Designing a minibinder against bacterial peptidyl-tRNA hydrolase

The target is a bacterial peptidyl-tRNA hydrolase, with this sequence: MEETDRSAPKQVIVMRRDLGMRRGKEIAQGAHASMIWLALRIRQPGYTFAEAERRWLDGSFTKVCVRVESEAGRTEFHGVPTPTCCAVGPDYPERIDPITGHLKLL

The starting design is a 78-residue minibinder: EKIRIYLFAYNDDDDDDESMAIFIEVPADEAGPRGIIEAFAEMFNEMKEEYEDDPEEVELLEKMMESFIDMFEEDEED

The predicted pose of the binder on its target:
Amino acid sequence: MEETDRSAPKQVIVMRRDLGMRRGKEIAQGAHASMIWLALRIRQPGYTFAEAERRWLDGSFTKVCVRVESEAGRTEFHGVPTPTCCAVGPDYPERIDPITGHLKLL
Amino acid sequence: EKIRIYLFAYNDDDDDDESMAIFIEVPADEAGPRGIIEAFAEMFNEMKEEYEDDPEEVELLEKMMESFIDMFEEDEED
């Protein structure tokens, strides 16, 4: 019953390579992206986990990092947050792959 | 049934070590690149309305939106 035929859940982190972030900043942004869904969930009273989230936390914990590159490479911002990365999931690949499946590995 | 996508950004100012997280929700059956782009465009348009009296902020928001769209859109070569 709890075991399912679905592939193991994953989380995909999409990182902008065009920004020239230093290695430490890239790592921090990716770590933040990976964690924020969980931090937000456990702050809610009576939180629960979806099946895919539970399986990911309990076992697979798989993270796939992919990259994007913008044509210009840089944009100067004043007071406006600059997008650096995003995270999708954790969820089953069939729900995530339409979003990120075409992107190259980081 | 919706999937959330979390976008992380930081301010460009070196003295401000702030990171921001925002998210959008997209119906799972519409979560291809176009559906995601449309959801973010709508969010950014709402932000632009908050800053409509500040053309410099509106320009920066448009650049941020373009950068995000590039993250998910496979550019046609032309």
């Amino acid at each position: 019953m709890e075991e399912t035929d679905r592939s193991a859940p994953k989380q995909v982190i999409v990182m902008r390579r065009d920004l020239g972030m230093r290695r430490g900043k890239e790592i921090a942004q990716g770590a933040h992206a990976s964690m924020i869904w969980l931090a937000l969930r456990i702050r809610q009273p009576g939180y629960t986990f979806a099946e895919a989230e539970r399986r990911w936390l309990d076992g697979s914990f798989t993270k796939v990092c992919v990259r994007v590159e913008s044509e210009a490479g840089r944009t100067e911002f004043h007071g406006v947050p600059t997008p650096t990365c995003c995270a999708v999931g954790p969820d089953y690949p069939e729900r995530i792959d339409p979003i990120t499946g075409h992107l190259k590995l980081l | 049934e919706k999937i959330r996508i979390y976008l992380f950004a930081y301010n460009d100012d070196d003295d401000d070590d702030e990171s921001m997280a925002i998210f959008i929700e997209v119906p799972a059956d519409e979560a291809g690149p176009r559906g995601i782009i449309e959801a973010f465009a709508e969010m950014f348009n709402e932000m632009k309305e908050e800053y409509e009296d500040d053309p410099e902020e509106v320009e920066l928001l448009e650049k941020m939106m373009e950068s995000f769209i590039d993250m998910f859109e496979e550019d046609e070569e032309d």

The site on the target includes a strand running from T82 to V88 and the loop before it, which carries F77, G79, V80 and P81. Nearby helices contribute K25, Q29, H32, I36 and W37, as well as R95 and I99. All structures and outcomes here are computed, with a model scoring each interface, and none is measured.

Each variant is compared with the parent, the best design so far, and replaces it only by outperforming it. The first parent is the starting design, which the model cannot place reliably on the target.

Variant 1 combines A9N and I36F, and it underperforms in silico. The binder's first strand gains a polar amide and its first helix a bulky ring. Neither design has a dependable pose, so contacts cannot explain the decline, and both mutations are dropped.

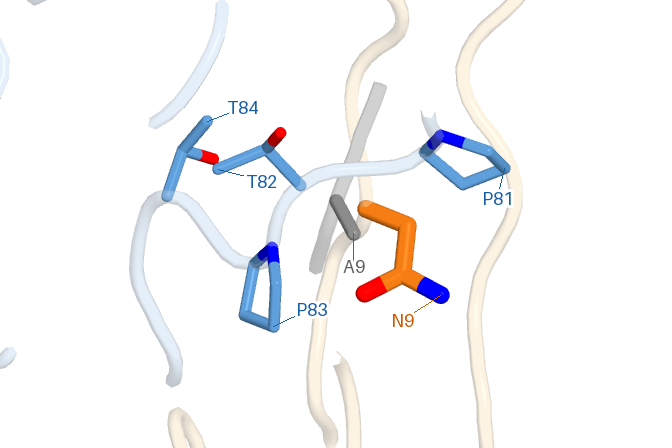
A9N beside target residues P81 to T84, with the old side chain in gray, the new one in orange and the target's residues in blue. Throughout, dashed lines are the polar contacts of just the one model drawn; the text follows the consensus of the predictions, so the two can differ.

Variant 2 carries E18I, and the score is about level. A binder loop trades a negative charge for a hydrophobic side chain, but the placement remains uncertain and the parent stays.

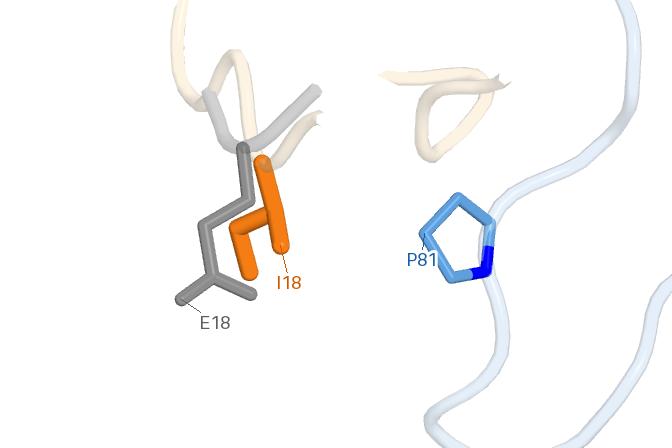
E18I, shown with target residue P81.

Variant 3 pairs D70K with E74D and performs much like the parent in silico. One mutation reverses a charge in the binder's second helix, and the other shortens an acid in the following loop. No credible pose emerges, and neither is kept.

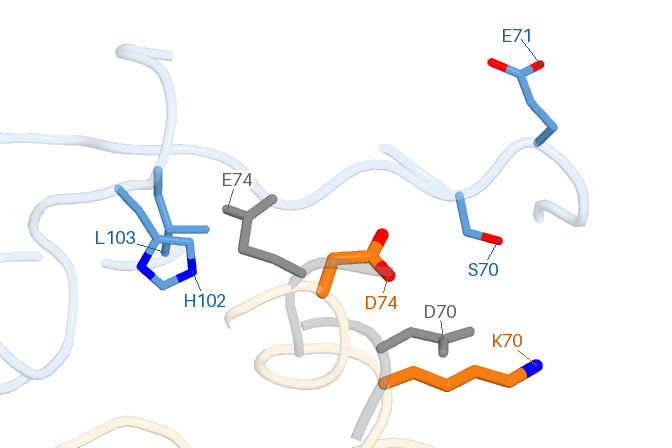
D70K and E74D with target residues S70, E71, H102 and L103.

With K2Q, F8L and Y10Q, variant 4 leaves the modelled interaction essentially unchanged. The binder's first strand loses a positive charge and two aromatic rings, yet still finds no settled position. The parent is retained.

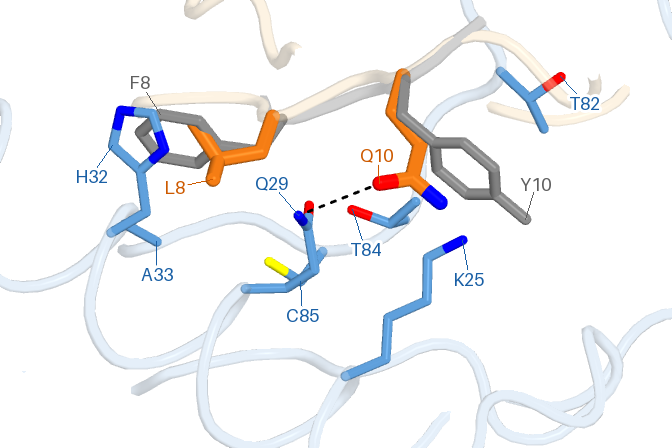
F8L and Y10Q among target residues including K25, Q29, H32, T84 and C85.

Variant 5 brings L7R, P33M and D70N, and it is inferior by the score. It puts a charge in the binder's first strand, removes a proline from the first helix and neutralizes an acid in the second. With no trustworthy contacts, the cause is unclear, and all three are discarded.

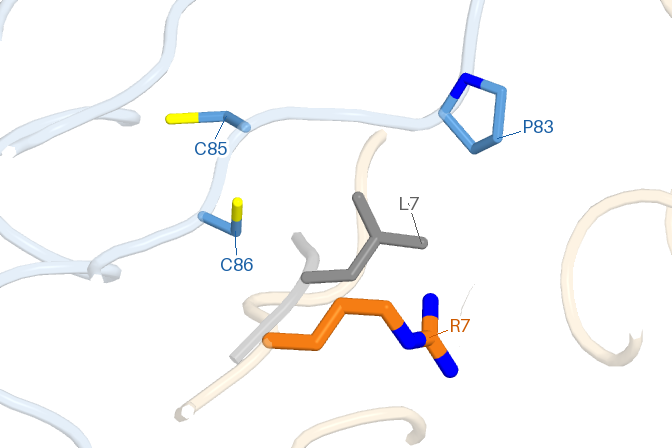
L7R next to target residues P83, C85 and C86.

In variant 6, I3V and S67E make little difference to the score. The binder gets a smaller side chain in its first strand and an extra acid in its second helix. The pose is still unresolved, and the parent stands.

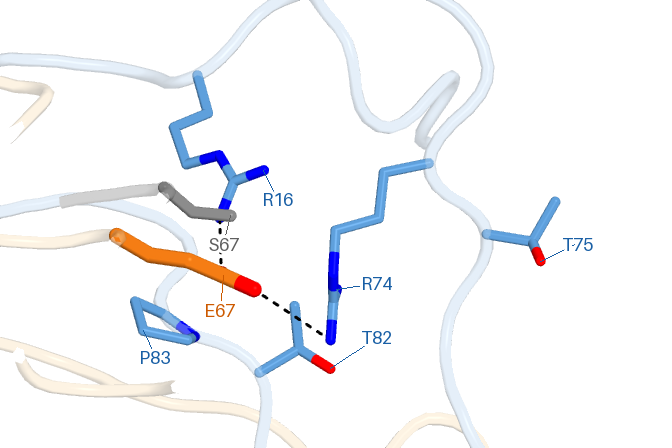
S67E with target residues R16, R74, T75, T82 and P83.

Variant 7, D12E, scores on a par with the parent. Lengthening this acidic loop residue by one methylene does not settle the binder on the target, and the mutation is set aside.

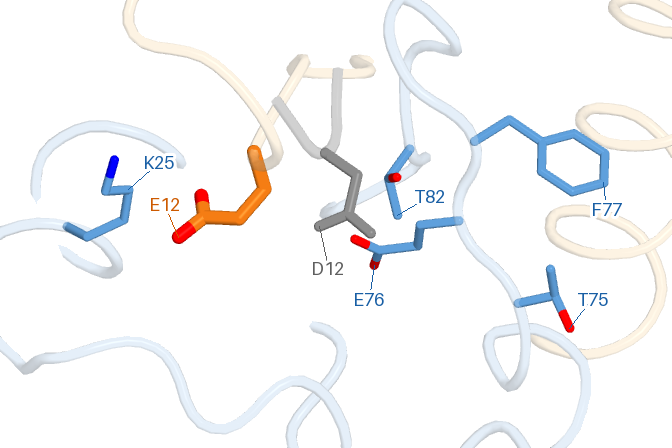
D12E near target residues K25, E76, F77 and T82.

Variant 8 makes E57M, and the modelled interaction holds about steady. Methionine removes a charge from the binder's second helix without producing a reliable pose, so the starting design remains the parent.

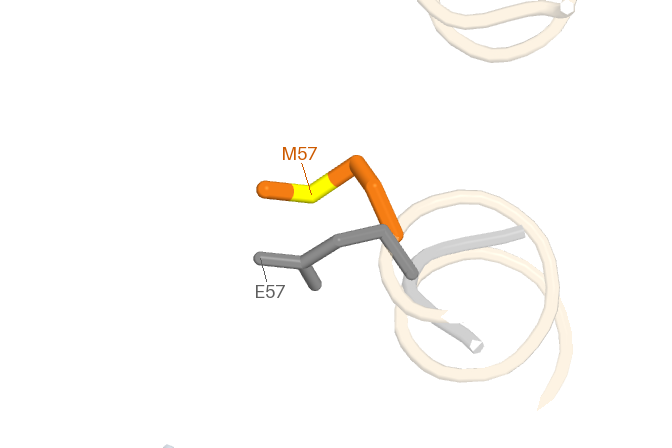
E57M with the old binder laid onto the new pose, where no target residue is close enough to be drawn.

Variant 9 carries F8I, and the modelled interaction gets stronger. The binder now has a defined pose. Its I8 rests against the target's H32, A33 and C85, while the backbone at this position hydrogen bonds with target T84 and C85, as paired strands do in a sheet.

Because the mutation comes alone, it earns the credit. Isoleucine branches at its beta carbon, which favors an extended backbone, and it is smaller than phenylalanine. Plausibly it both steadies the strand and fits beside the target's helix. Leucine lacks that beta branch and gave no such pose in variant 4, although other mutations accompanied it. Variant 9 becomes the parent.

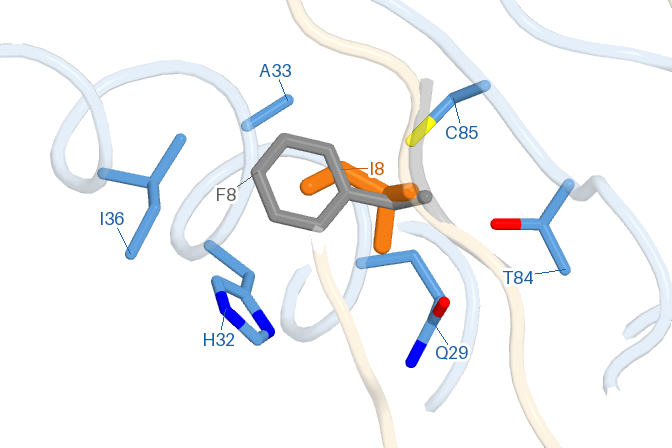
F8I among target residues Q29, H32, A33, I36, T84 and C85.

Variant 10 joins Y10S with L60T and outperforms the parent in silico. The binder's Y10 lay against target M21, K25, Q29 and T84. Serine gives up that packing, hydrogen bonds to target K25 and keeps the backbone pairing with T82. In the binder's second helix, L60 touched target F77 and V80, whereas T60 meets P81.

Elsewhere, binder N11 gains backbone pairing with target G79 and contact with P81, and binder I5 reaches target I99. Binder L7 loses target P83, and binder D17 loses its salt bridge to target K25. Smaller side chains may let the strand pair further along the target, but the two effects cannot be separated. Both mutations are carried forward.

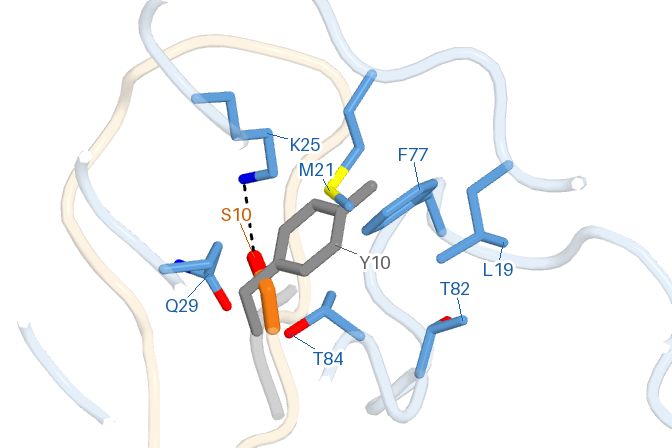
Y10S with target residues including M21, K25, Q29, F77 and T82.

Variant 11 introduces E1K, I8M and G32R, and the modelled interaction gets weaker. The binder's E1 grazed target R95, while K1, which shares arginine's charge, makes no lasting contact. Binder R32 only brushes target P98 and I99, little more than glycine did. Binder M8 keeps the same packing partners and backbone bonds as isoleucine. Binder L7 regains target P83, but binder I5 loses target I99.

These small shifts do not clearly explain the result. Charge repulsion or the loss of beta branching could contribute, but neither is tested alone. The parent is kept.

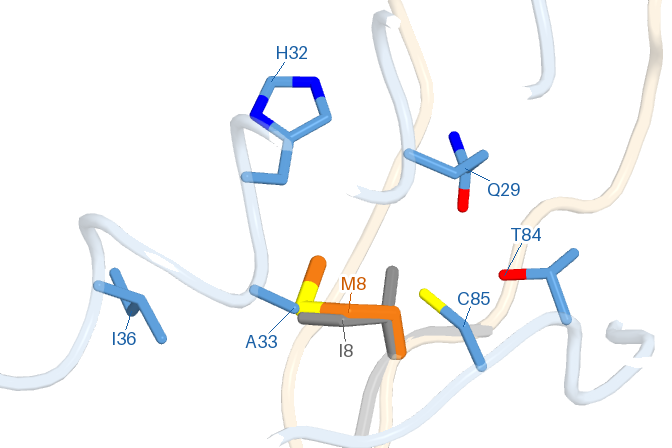
I8M beside target residues H32, A33, I36, T84 and C85.

Variant 12, with E18I, G32S and S67Q, is superior by the score. The binder's E18 had no consistent partner, whereas I18 lies against the ring of target H32. Binder S32 only skims target P98 and I99. Binder S67 touched target P83, and the longer glutamine keeps that contact, adds A72 and hydrogen bonds to R16, while its backbone bonds to target S70.

Binder R4 also gains backbone pairing with target G89, and binder Y6 and N11 reach target L40 and V80 respectively. Binder I5 loses target I99, and binder S19 loses a hydrogen bond to target Q29. All three mutations pass to the new parent, with no one of them shown to be responsible. E18I was neutral in variant 2, so any value it has probably depends on the binder already being docked.

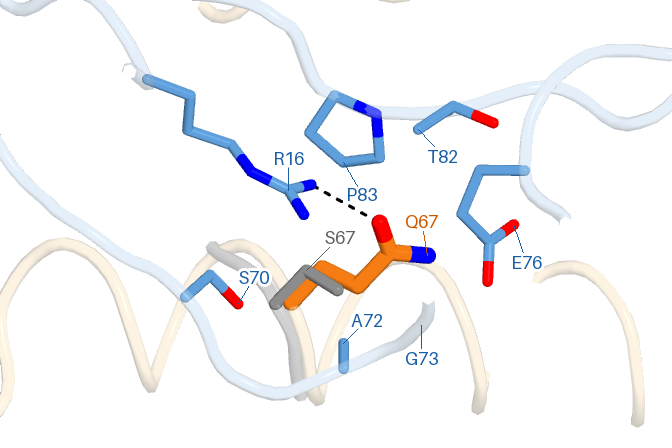
S67Q with target residues including R16, S70, A72 and P83.

Variant 13 is N11D, and it roughly ties with the parent in silico. Like asparagine, the binder's aspartate pairs its backbone with target G79 and nestles against G79, V80 and P81. This suggests that shape and backbone matter more here than charge. N11 stays.

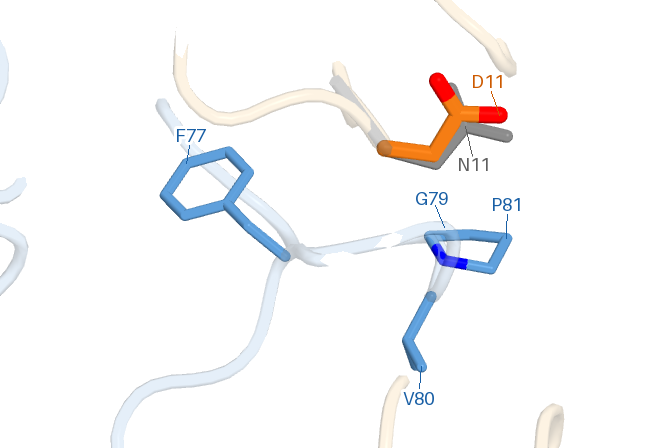
N11D against target residues F77, G79, V80 and P81.

For variant 14, D15E and F68V, the modelled interaction strengthens. The acid at binder loop position 15 makes only glancing contact with target K25, both before and after. In the binder's second helix, F68 touched target C86, while the smaller V68 touches P83. The valine may let the helix sit more comfortably over the target's strand, but the contacts offer little explanation. Both mutations enter the parent.

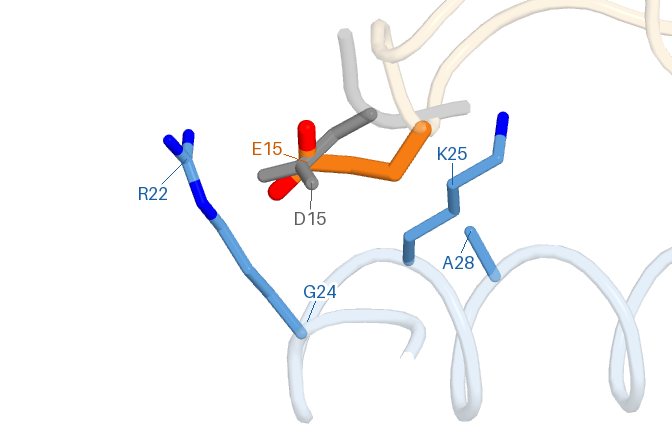
D15E near target residues R22, G24, K25 and A28.

Variant 15 combines D16N, A21L and I36A, and it outperforms in silico. Binder D16 scarcely reached target H32, whereas N16 hydrogen bonds to it through the backbone. In the binder's second strand, leucine at position 21 spans a gap that alanine hardly bridged, making hydrophobic contact with the target's I36. The binder's own I36 leaned on target I99, and alanine largely withdraws from it.

Binder V26 now meets target I99, so the smaller residue may have made room. Binder M20 also reaches target P81, and the backbone of binder E15 bonds to target Q29. The gain belongs to the three mutations as a group, and all are adopted.

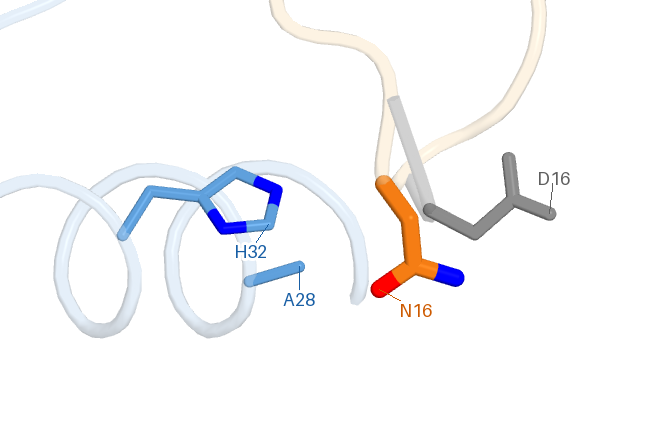
D16N beside target residues A28 and H32.

Variant 16 carries K2A, L7F and D12A, and it is inferior by the score. Binder position 2 keeps its backbone bond to target R95. Binder L7 contacted both target P83 and C86, but phenylalanine retains only C86. Binder D12 lightly touched target K25 and F77, while A12 forms a backbone bond to K25.

Binder E1 gains a salt bridge with target R95, but binder M20 loses target P81 and binder F72 loses its backbone bond to target H102. The rigid ring at position 7 may disturb neighboring packing, though it is not tested alone. These mutations are dropped.

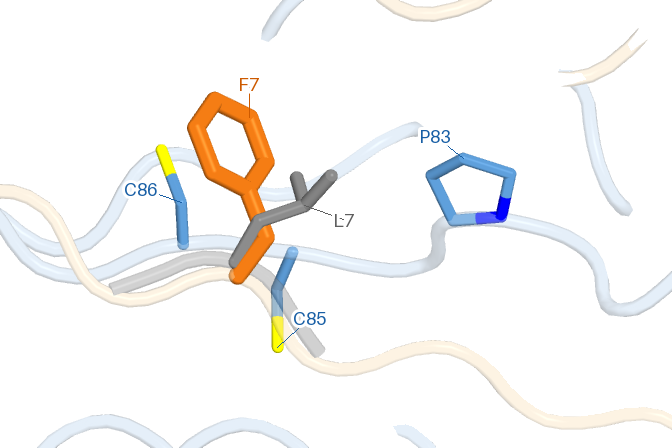
L7F with target residues P83, C85 and C86.

The best design overall is variant 15, which is far superior to the start by the score and has a confidently predicted interface. It carries F8I, Y10S, D15E, D16N, E18I, A21L, G32S, I36A, L60T, S67Q and F68V.

Its sequence is: EKIRIYLIASNDDDENDISMLIFIEVPADEASPRGAIEAFAEMFNEMKEEYEDDPEEVETLEKMMEQVIDMFEEDEED

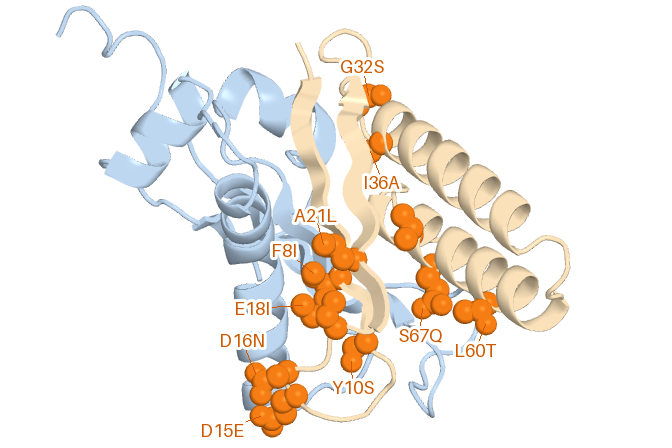
The whole final complex, with the target in pale blue, the binder in pale orange and the side chains that differ from the start as orange spheres.

For this target, the predictions favor a binder that extends its sheet. Binder R4, Y6, I8, S10 and N11 pair through their backbones with target G89, A87, T84 and C85, T82, and G79, in that order. The best-supported side chain choice is a compact, beta-branched hydrophobe at position 8, facing target H32, A33 and C85. The favored design also has a small polar residue at position 10 for target K25, while position 11 accepts asparagine or aspartate.

Around this strand, the predictions favor hydrophobic cover, mostly on evidence from grouped mutations and final contacts. Binder I18 meets target H32, binder Y6 and L21 meet target I36, and binder L7, M64 and V68 meet target P83. Binder I3, V26 and F72 gather around target I99. Polar partners complete the interface, with binder Q67 hydrogen bonding to target R16, and binder E15 and R4 forming salt bridges with target R22 and E53 respectively.

The predictions argue most directly against phenylalanine at binder position 8. More tentatively, they favor smaller residues over aromatic rings at binder positions 10, 36 and 68, and leucine over arginine or phenylalanine at position 7.